The target was molybdopterin adenylyltransferase.

Target sequence: MVRVGILVIAKSKEEFMLKEDVHRLKVVKRYLENDGHEIVINKMITRNQKRIEEEMIEMSDVHKVDLILTIGGVDFKQGDVVPEATKNIIHREANCLMQGIVCFCLQISKKSMLNRGVAGIRNNTLIVNFPEDSKLLIFILDFALETILQGIKMIKSNNL

Starting nanobody, numbered sequentially rather than by an antibody scheme: EVQLVESGGGLVQPGRSLTLSCAASGFAVRTWMVGWYRQAPGKQRELVAAIQRRVILYADSVKGRFTISRDNAKNSIYLQMNSLRPEDTALYYCAAIERTPRPRAYWGQGTQVTVSS

Modelled complex:
């Protein structure tokens, strides 16, 4: 069991409660809870880089979650700044994890070439950027979660 | 050796049903991503339906009409296609994506589905 923070990047500046945003959160939350993990904190937030950084730091440093999953904000659109926000607050990169995820996604859709997501470690928290497509999102989770959990286990064993 | 062998294609009238089968060998269908892709003449190959452990995905164009299923004992996957339309006409491929750090896709030879009135 791991403690998880979920950060959903809203598609609209002014409509945090769009049905689509709520659906993405529900789907990811249900999947992780069914796999035996605790969702400690989950939030929907606008595409503001400083606010995104602050929220991830809060999840990592105050709530001390093992894993932060960000959803959306990783493509080529104006305001897709999650990769930049993530790079600004991580201490160590986890590039091969993200490369494996992208390689998997490319077998499903060539649009995955436009994914700018990153993964990295802040203190004892693994942070992984996920795309906003809810169908692809669950397939990525199912593909990658076992490896993500192994990485978290390694991070935790450094504290024993 | 990974092999995927499709069967069940054919010519059908609109509104009818057809079941595609794919016999897999060299891996267990219960753990890899397995599914069906199709390629209509002059178009790119597109995902139709996929299953990976407990997760199922359908293309929007087939949701509600097609059902993917898997039989772990027979190491096979199936596509039940109901309410077929002329736009479903395509060469249908069974595919599998391995669960390794460098995932590779494996493809069958394809089975033709033709829907014409």
């Amino acid at each position: 069991m791991v403690r998880v923070g979920i950060l959903v990047i809203a598609k609209s500046k002014e409509e945090f409660m769009l049905k689509e945003d709520v659906h993405r959160l529900k789907v990811v939350k249900r999947y992780l809870e069914n796999d035996g993990h605790e969702i400690v904190i989950n939030k929907m937030i606008t595409r503001n880089q400083k606010r995104i950084e602050e929220e991830m730091i809060e999840m990592s440093d105050v709530h001390k979650v093992d894993l932060i999953l960000t959803i959306g904000g990783v493509d080529f659109k104006q305001g897709d700044v999650v990769p930049e926000a993530t790079k600004n607050i991580i201490h160590r990169e986890a590039n091969c994890l993200m490369q494996g995820i992208v390689c998997f996604c490319l077998q499903i859709s060539k649009k995955s070439m436009l994914n700018r997501g990153v993964a990295g470690i802040r203190n004892n928290t693994l942070i992984v950027n996920f795309p906003e497509d809810s169908k692809l999102l669950i397939f990525i989770l199912d593909f990658a979660l076992e490896t993500i959990l192994q990485g978290i286990k390694m991070i935790k064993s450094n504290n024993l | 050796e990974v092999q995927l062998v499709e069967s069940g294609g054919g010519l059908v009238q609109p509104g009818r049903s057809l079941t595609l089968s794919c016999a897999a060998s060299g891996f267990a269908v219960r753990t890899w991503m397995v599914g069906w892709y199709r390629q209509a003449p002059g178009k790119q190959r597109e995902l139709v339906a996929a299953i990976q452990r407990r997760v199922i995905l359908y293309a929007d164009s087939v949701k509600g009409r097609f059902t993917i299923s898997r039989d772990n004992a027979k190491n096979s996957i199936y596509l039940q296609m109901n309410s077929l339309r002329p736009e479903d006409t395509a060469l249908y491929y069974c595919a599998a994506i391995e669960r390794t750090p460098r995932p590779r896709a494996y493809w069958g030879q394809g089975t033709q589905v033709t829907v014409s009135s």

All structures and outcomes here were inferred from computed predictions, not measured.

The first trial paired Y58W in the binder's CDR2 with T100V in CDR3. Neither original residue had contacts to go by, since the starting design could not be reliably placed on the target. With Y58W+T100V in place, predicted binding was worse. The variant had no settled position either, leaving the drop unexplained, and both swaps were discarded.

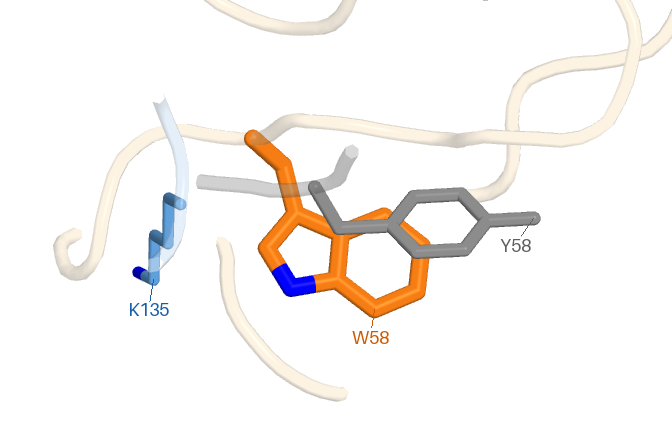
Y58W near target K135, with the old side chain gray, the new one orange and target residues blue, as in all close-ups. Throughout, dashed lines are the polar contacts of just the one model drawn; some don't hold up in repeat predictions, and the text doesn't count them.

Trial 2 made two CDR3 swaps in the starting design, E98D+R102F, again with no earlier contacts to consult. The variant was predicted to bind more tightly and became the best design so far. A defined interface appeared, with F102 lying against target Q99, G100 and C103, while D98 made no consistent contact. A phenyl ring plausibly suits the flat spot that a glycine leaves on a helix, but this trial could not divide the credit.

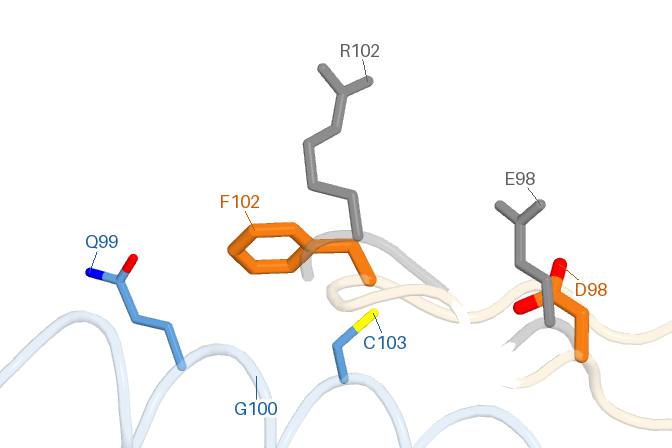
E98D+R102F with target Q99, G100 and C103.

Trial 3 was V55I+R99Y. V55 in CDR2 had rested against target I138 and F139, while R99 in CDR3 held target D142 through a salt bridge and a hydrogen bond to its backbone. Once the swaps were made, the binder was expected to grip far more loosely than the best design so far. It no longer docked convincingly. Losing the positive charge opposite D142 was a likely cause, though V55I may have contributed.

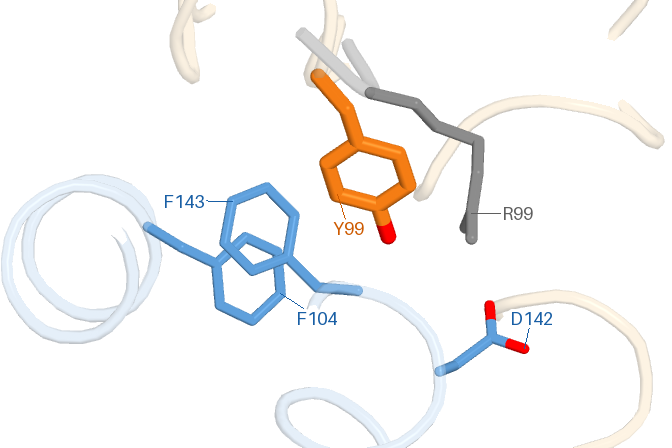
R99Y with target F104, D142 and F143.

Trial 4, R99H+T100I, replaced the same arginine along with its neighbor T100, which had only grazed target F143. The computed verdict was strongly detrimental, and no dependable binding mode remained. Histidine is shorter than arginine and mostly neutral, so it probably could not maintain the salt bridge. The isoleucine's effect could not be separated out.

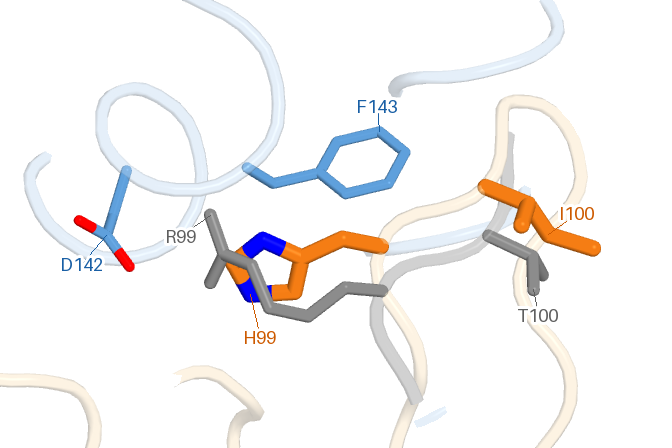
R99H+T100I with target D142 and F143.

Trial 5 was R99K+P103T. Besides the arginine, it changed a CDR3 proline that had nestled against target C103, F104 and F143 and hydrogen-bonded through its backbone to Q107. With this pair in place, modelled binding was far worse, and the binder's position became uncertain. Lysine kept the charge but lacked arginine's reach and forked hydrogen-bonding head, while threonine brought a hydroxyl to a greasy patch and freed the backbone. Either could have been responsible.

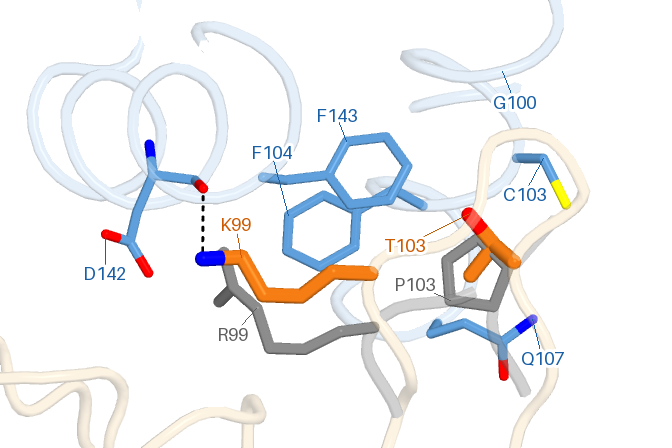
R99K+P103T with target G100, C103, F104, Q107, D142 and F143.

Trial 6, Q52I+P103W, changed that proline together with Q52 in CDR2. The glutamine had leaned on target F139 and D142, hydrogen-bonding to D142 and to the backbone of F139. The variant was predicted to bind far less tightly, with no credible docked arrangement. Isoleucine's side chain cannot make those bonds, and tryptophan may have been too large for the proline's niche. The trial 2 design remained the best so far.

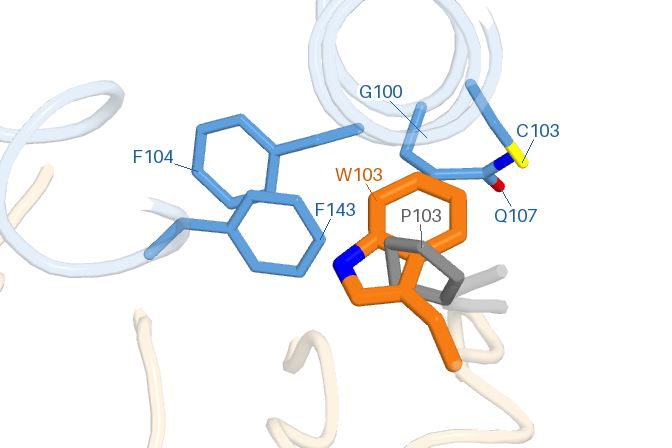
P103W, with the variant laid onto the earlier design's pose, beside target G100, C103, F104, Q107 and F143.

Trial 7 was T100S+P103A, shrinking the threonine that brushed target F143 and the proline seated against C103, F104 and F143. Once these swaps were made, the binder was expected to grip more tightly, and both were carried forward. S100 still skimmed F143, and A103 kept F104, F143 and the backbone bond to Q107. Elsewhere, binder Q44 gained a hydrogen bond to target K110, while F102 lost its packing against target Q99, G100 and C103. Smaller side chains may have let the loop settle differently, but these mixed changes did not clearly explain the gain.

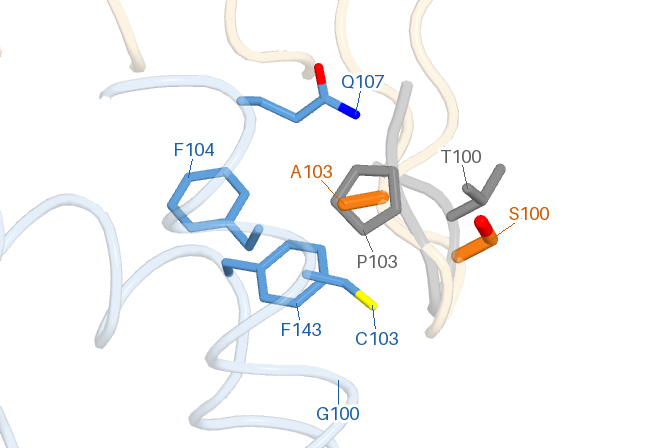
T100S+P103A with target G100, C103, F104, Q107 and F143.

Trial 8, R53N, replaced a CDR2 arginine that had lain against target D142 and formed a salt bridge with it. The computed effect was inconsequential, so R53 stayed. N53 hydrogen-bonded to D142 instead, and the link from binder Q44 to target K110 disappeared. A neutral polar partner seemed sufficient here, perhaps because R99 already supplied a countercharge.

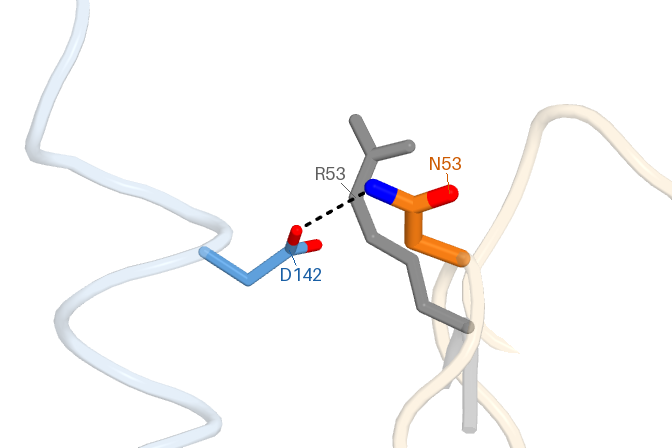
R53N with target D142.

Trial 9, D98E, restored the starting glutamate where the aspartate had made only glancing contact with target F143. With D98E in place, predicted binding was far worse, and the binder could no longer be placed reliably. So faint a contact hardly accounted for that. The shorter acid might have supported the shape of CDR3, which would suggest that E98D had mattered in trial 2.

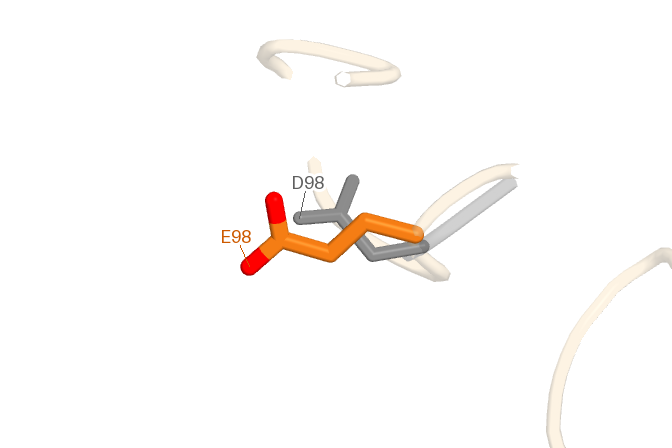
D98E, with no target residue close enough to be drawn.

Trial 10 was V55L, at the CDR2 valine touching target I138 and F139. The variant was predicted to bind more tightly and became the best design so far. L55 kept both contacts and also reached D142, although binder Q44 lost its bond to target K110. Leucine's extra length probably covered this hydrophobic stretch of helix more fully.

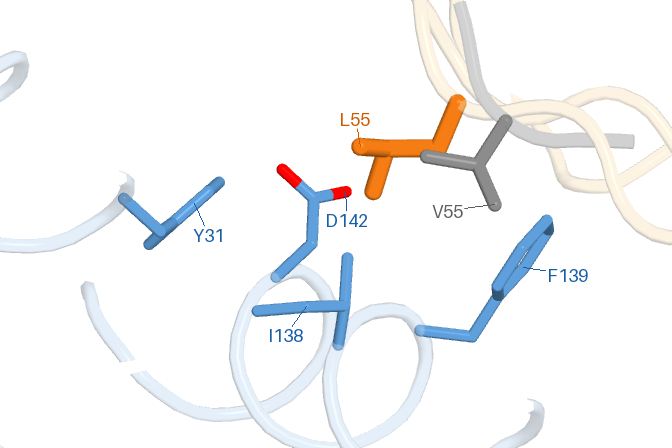
V55L with target Y31, I138, F139 and D142.

Trial 11, P101V, changed a CDR3 proline in light contact with target G100 and C103. Once the swap was made, the expected grip was looser, so P101 stayed. Valine brushed the same residues plus target C96. The contacts offered little explanation, but the proline ring may have been helping to hold the loop's turn.

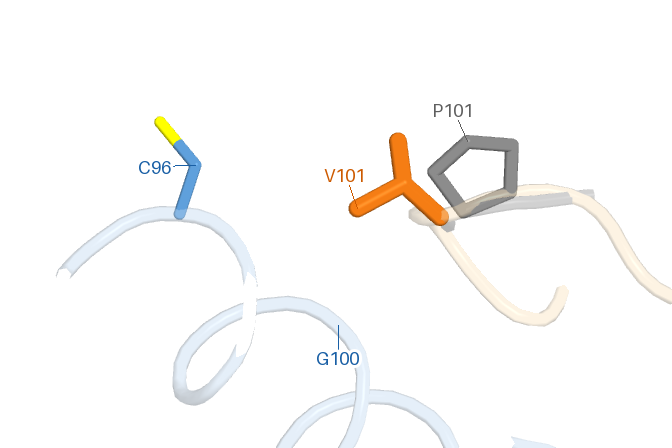
P101V with target C96 and G100.

Trial 12 was A103P. By then the alanine lay against target C103, F104 and F143, with its backbone bonded to Q107. The computed verdict was strongly beneficial, and the proline was kept. Its own contacts matched alanine's, but binder I97 gained target I108, and F102 regained target Q99 and G100. In exchange, binder Y37 lost a hydrogen bond to the Q107 backbone, and binder L47 and Q52 lost packing against I108 and D142, respectively. Proline likely stiffened CDR3 in a shape that fitted the helix. This also hinted that trial 7 owed its gain to T100S, although the background had since changed.

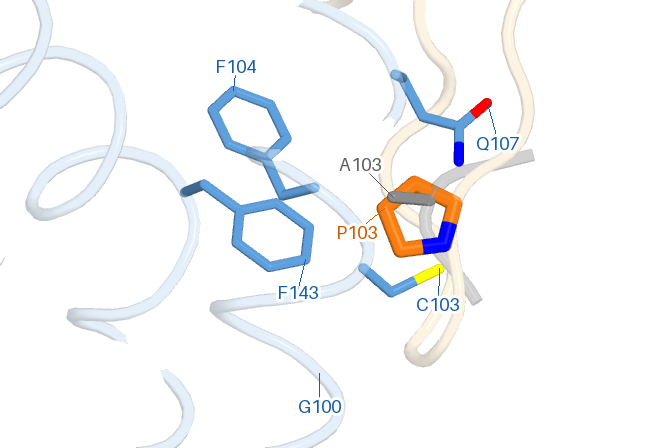
A103P with target G100, C103, F104, Q107 and F143.

Trial 13 was I51V+A105L. I51 in CDR2 had just reached target F139, while A105 in CDR3 sat against Q107 and bonded to it through the backbone. With both swaps in place, modelled binding was far worse than for the best design so far. The new residues kept those contacts, and only binder A50's packing against F139 was lost, a small change for so large a drop. Leucine may have crowded Q107, or valine may have shifted CDR2.

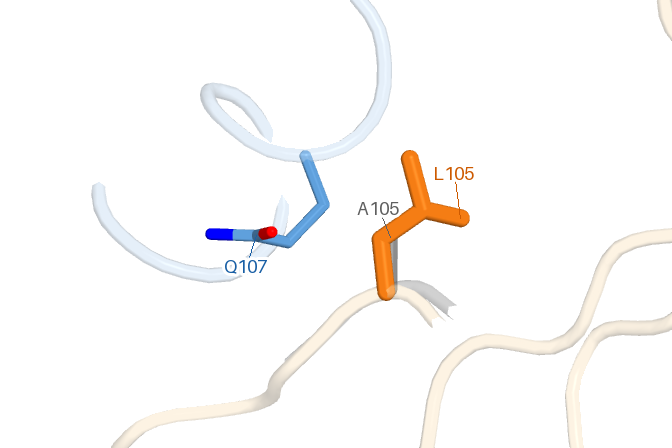
A105L with target Q107.

Trial 14, P103L, changed only the proline that met target C103, F104, F143 and Q107. The variant was predicted to bind far less tightly and had no trustworthy placement, so P103 stayed. Hydrophobic character alone was apparently not enough. Alanine had been tolerated here, whereas the variants carrying threonine, tryptophan or leucine all lost their footing, suggesting a tight site that preferred a compact, rigid residue.

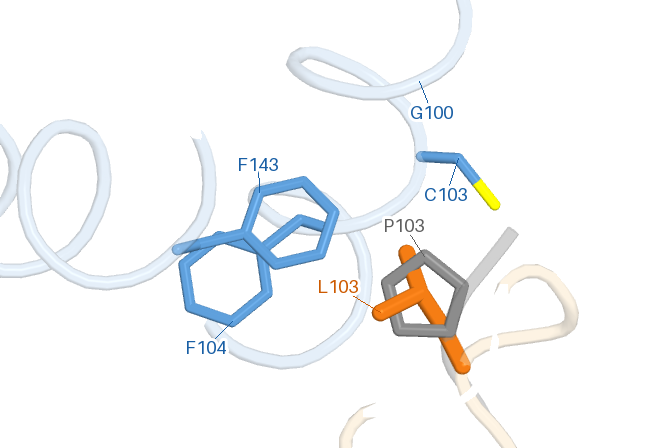
P103L with target G100, C103, F104 and F143.

Trial 15, A28T+R30S, altered two CDR1 residues with no lasting target contact. Once the swaps were made, the binder was expected to grip about as tightly as the best design so far, and neither was adopted. T28 and S30 did not engage the target either, presumably because this part of the loop lay outside the interface.

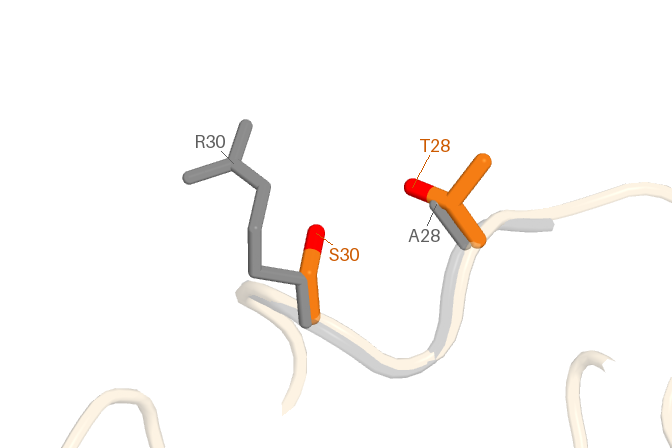
A28T+R30S, with no target residue near enough to be drawn.

Trial 16 was Q52M+L55W. Q52 had touched target F139 and hydrogen-bonded to its backbone and to D142, while L55 covered I138, F139 and D142. The computed verdict was detrimental. M52 spread across target F104, F139, D142 and F143 without the hydrogen bonds, and W55 met Y31, I138 and F139. Binder Y37 regained its bond to the Q107 backbone and R53 gained packing against D142, but binder L57 and I97 lost target L136 and I108, respectively. The added bulk probably failed to repay the lost polar bonds, though neither swap was tested alone.

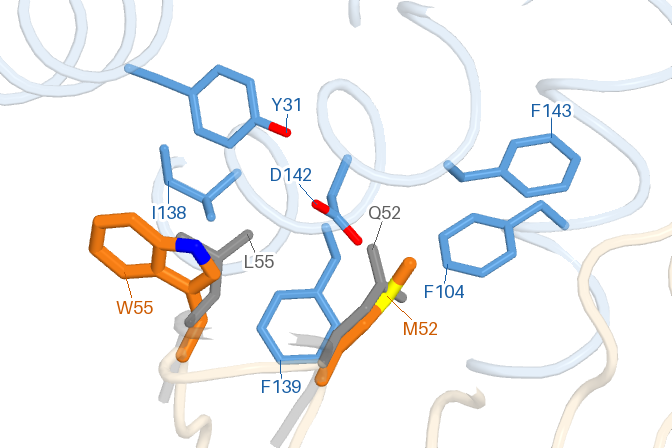
Q52M+L55W with target Y31, F104, I138, F139, D142 and F143.

The best design overall came from trial 12 and carried V55L+E98D+T100S+R102F. It had a confidently modelled interface and was predicted to bind far better than the start.

Final sequence: EVQLVESGGGLVQPGRSLTLSCAASGFAVRTWMVGWYRQAPGKQRELVAAIQRRLILYADSVKGRFTISRDNAKNSIYLQMNSLRPEDTALYYCAAIDRSPFPRAYWGQGTQVTVSS

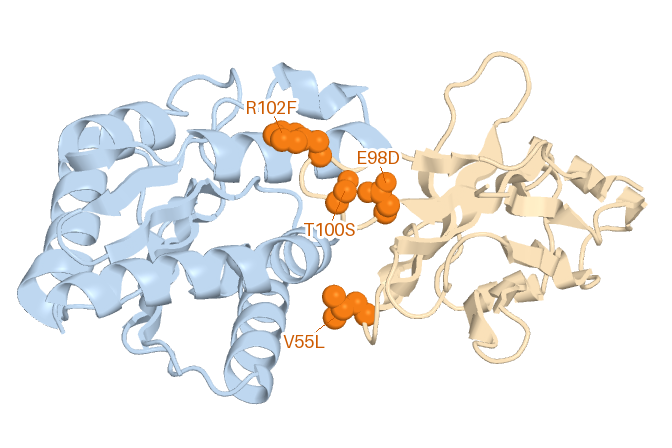
The whole final complex, with the target pale blue, the binder pale orange and side chains that differ from the start as orange spheres.

Against this target, the predictions favored hydrophobic cover over its helices, together with polar partners for D142. Binder M33, A50, L55 and L57 surrounded target F139, with leucine preferred to valine at 55. M33 and I97 covered target F104 and I108, while aromatic F102 lay over Q99, G100 and C103. Target D142 was held by binder Q52, R99 and R53, the last replaceable by asparagine, and framework D60 formed a salt bridge with target K135.

In CDR3, the predictions favored compact or rigid residues: aspartate at 98, probably serine at 100, prolines at 101 and 103, and probably alanine at 105, with the backbones of 103 and 105 bonding to target Q107. The clearest things to avoid were glutamate at 98, valine at 101 and bulk at 103. Replacing Q52 or R99, or enlarging A105, also looked unfavorable, although that evidence came only from paired swaps.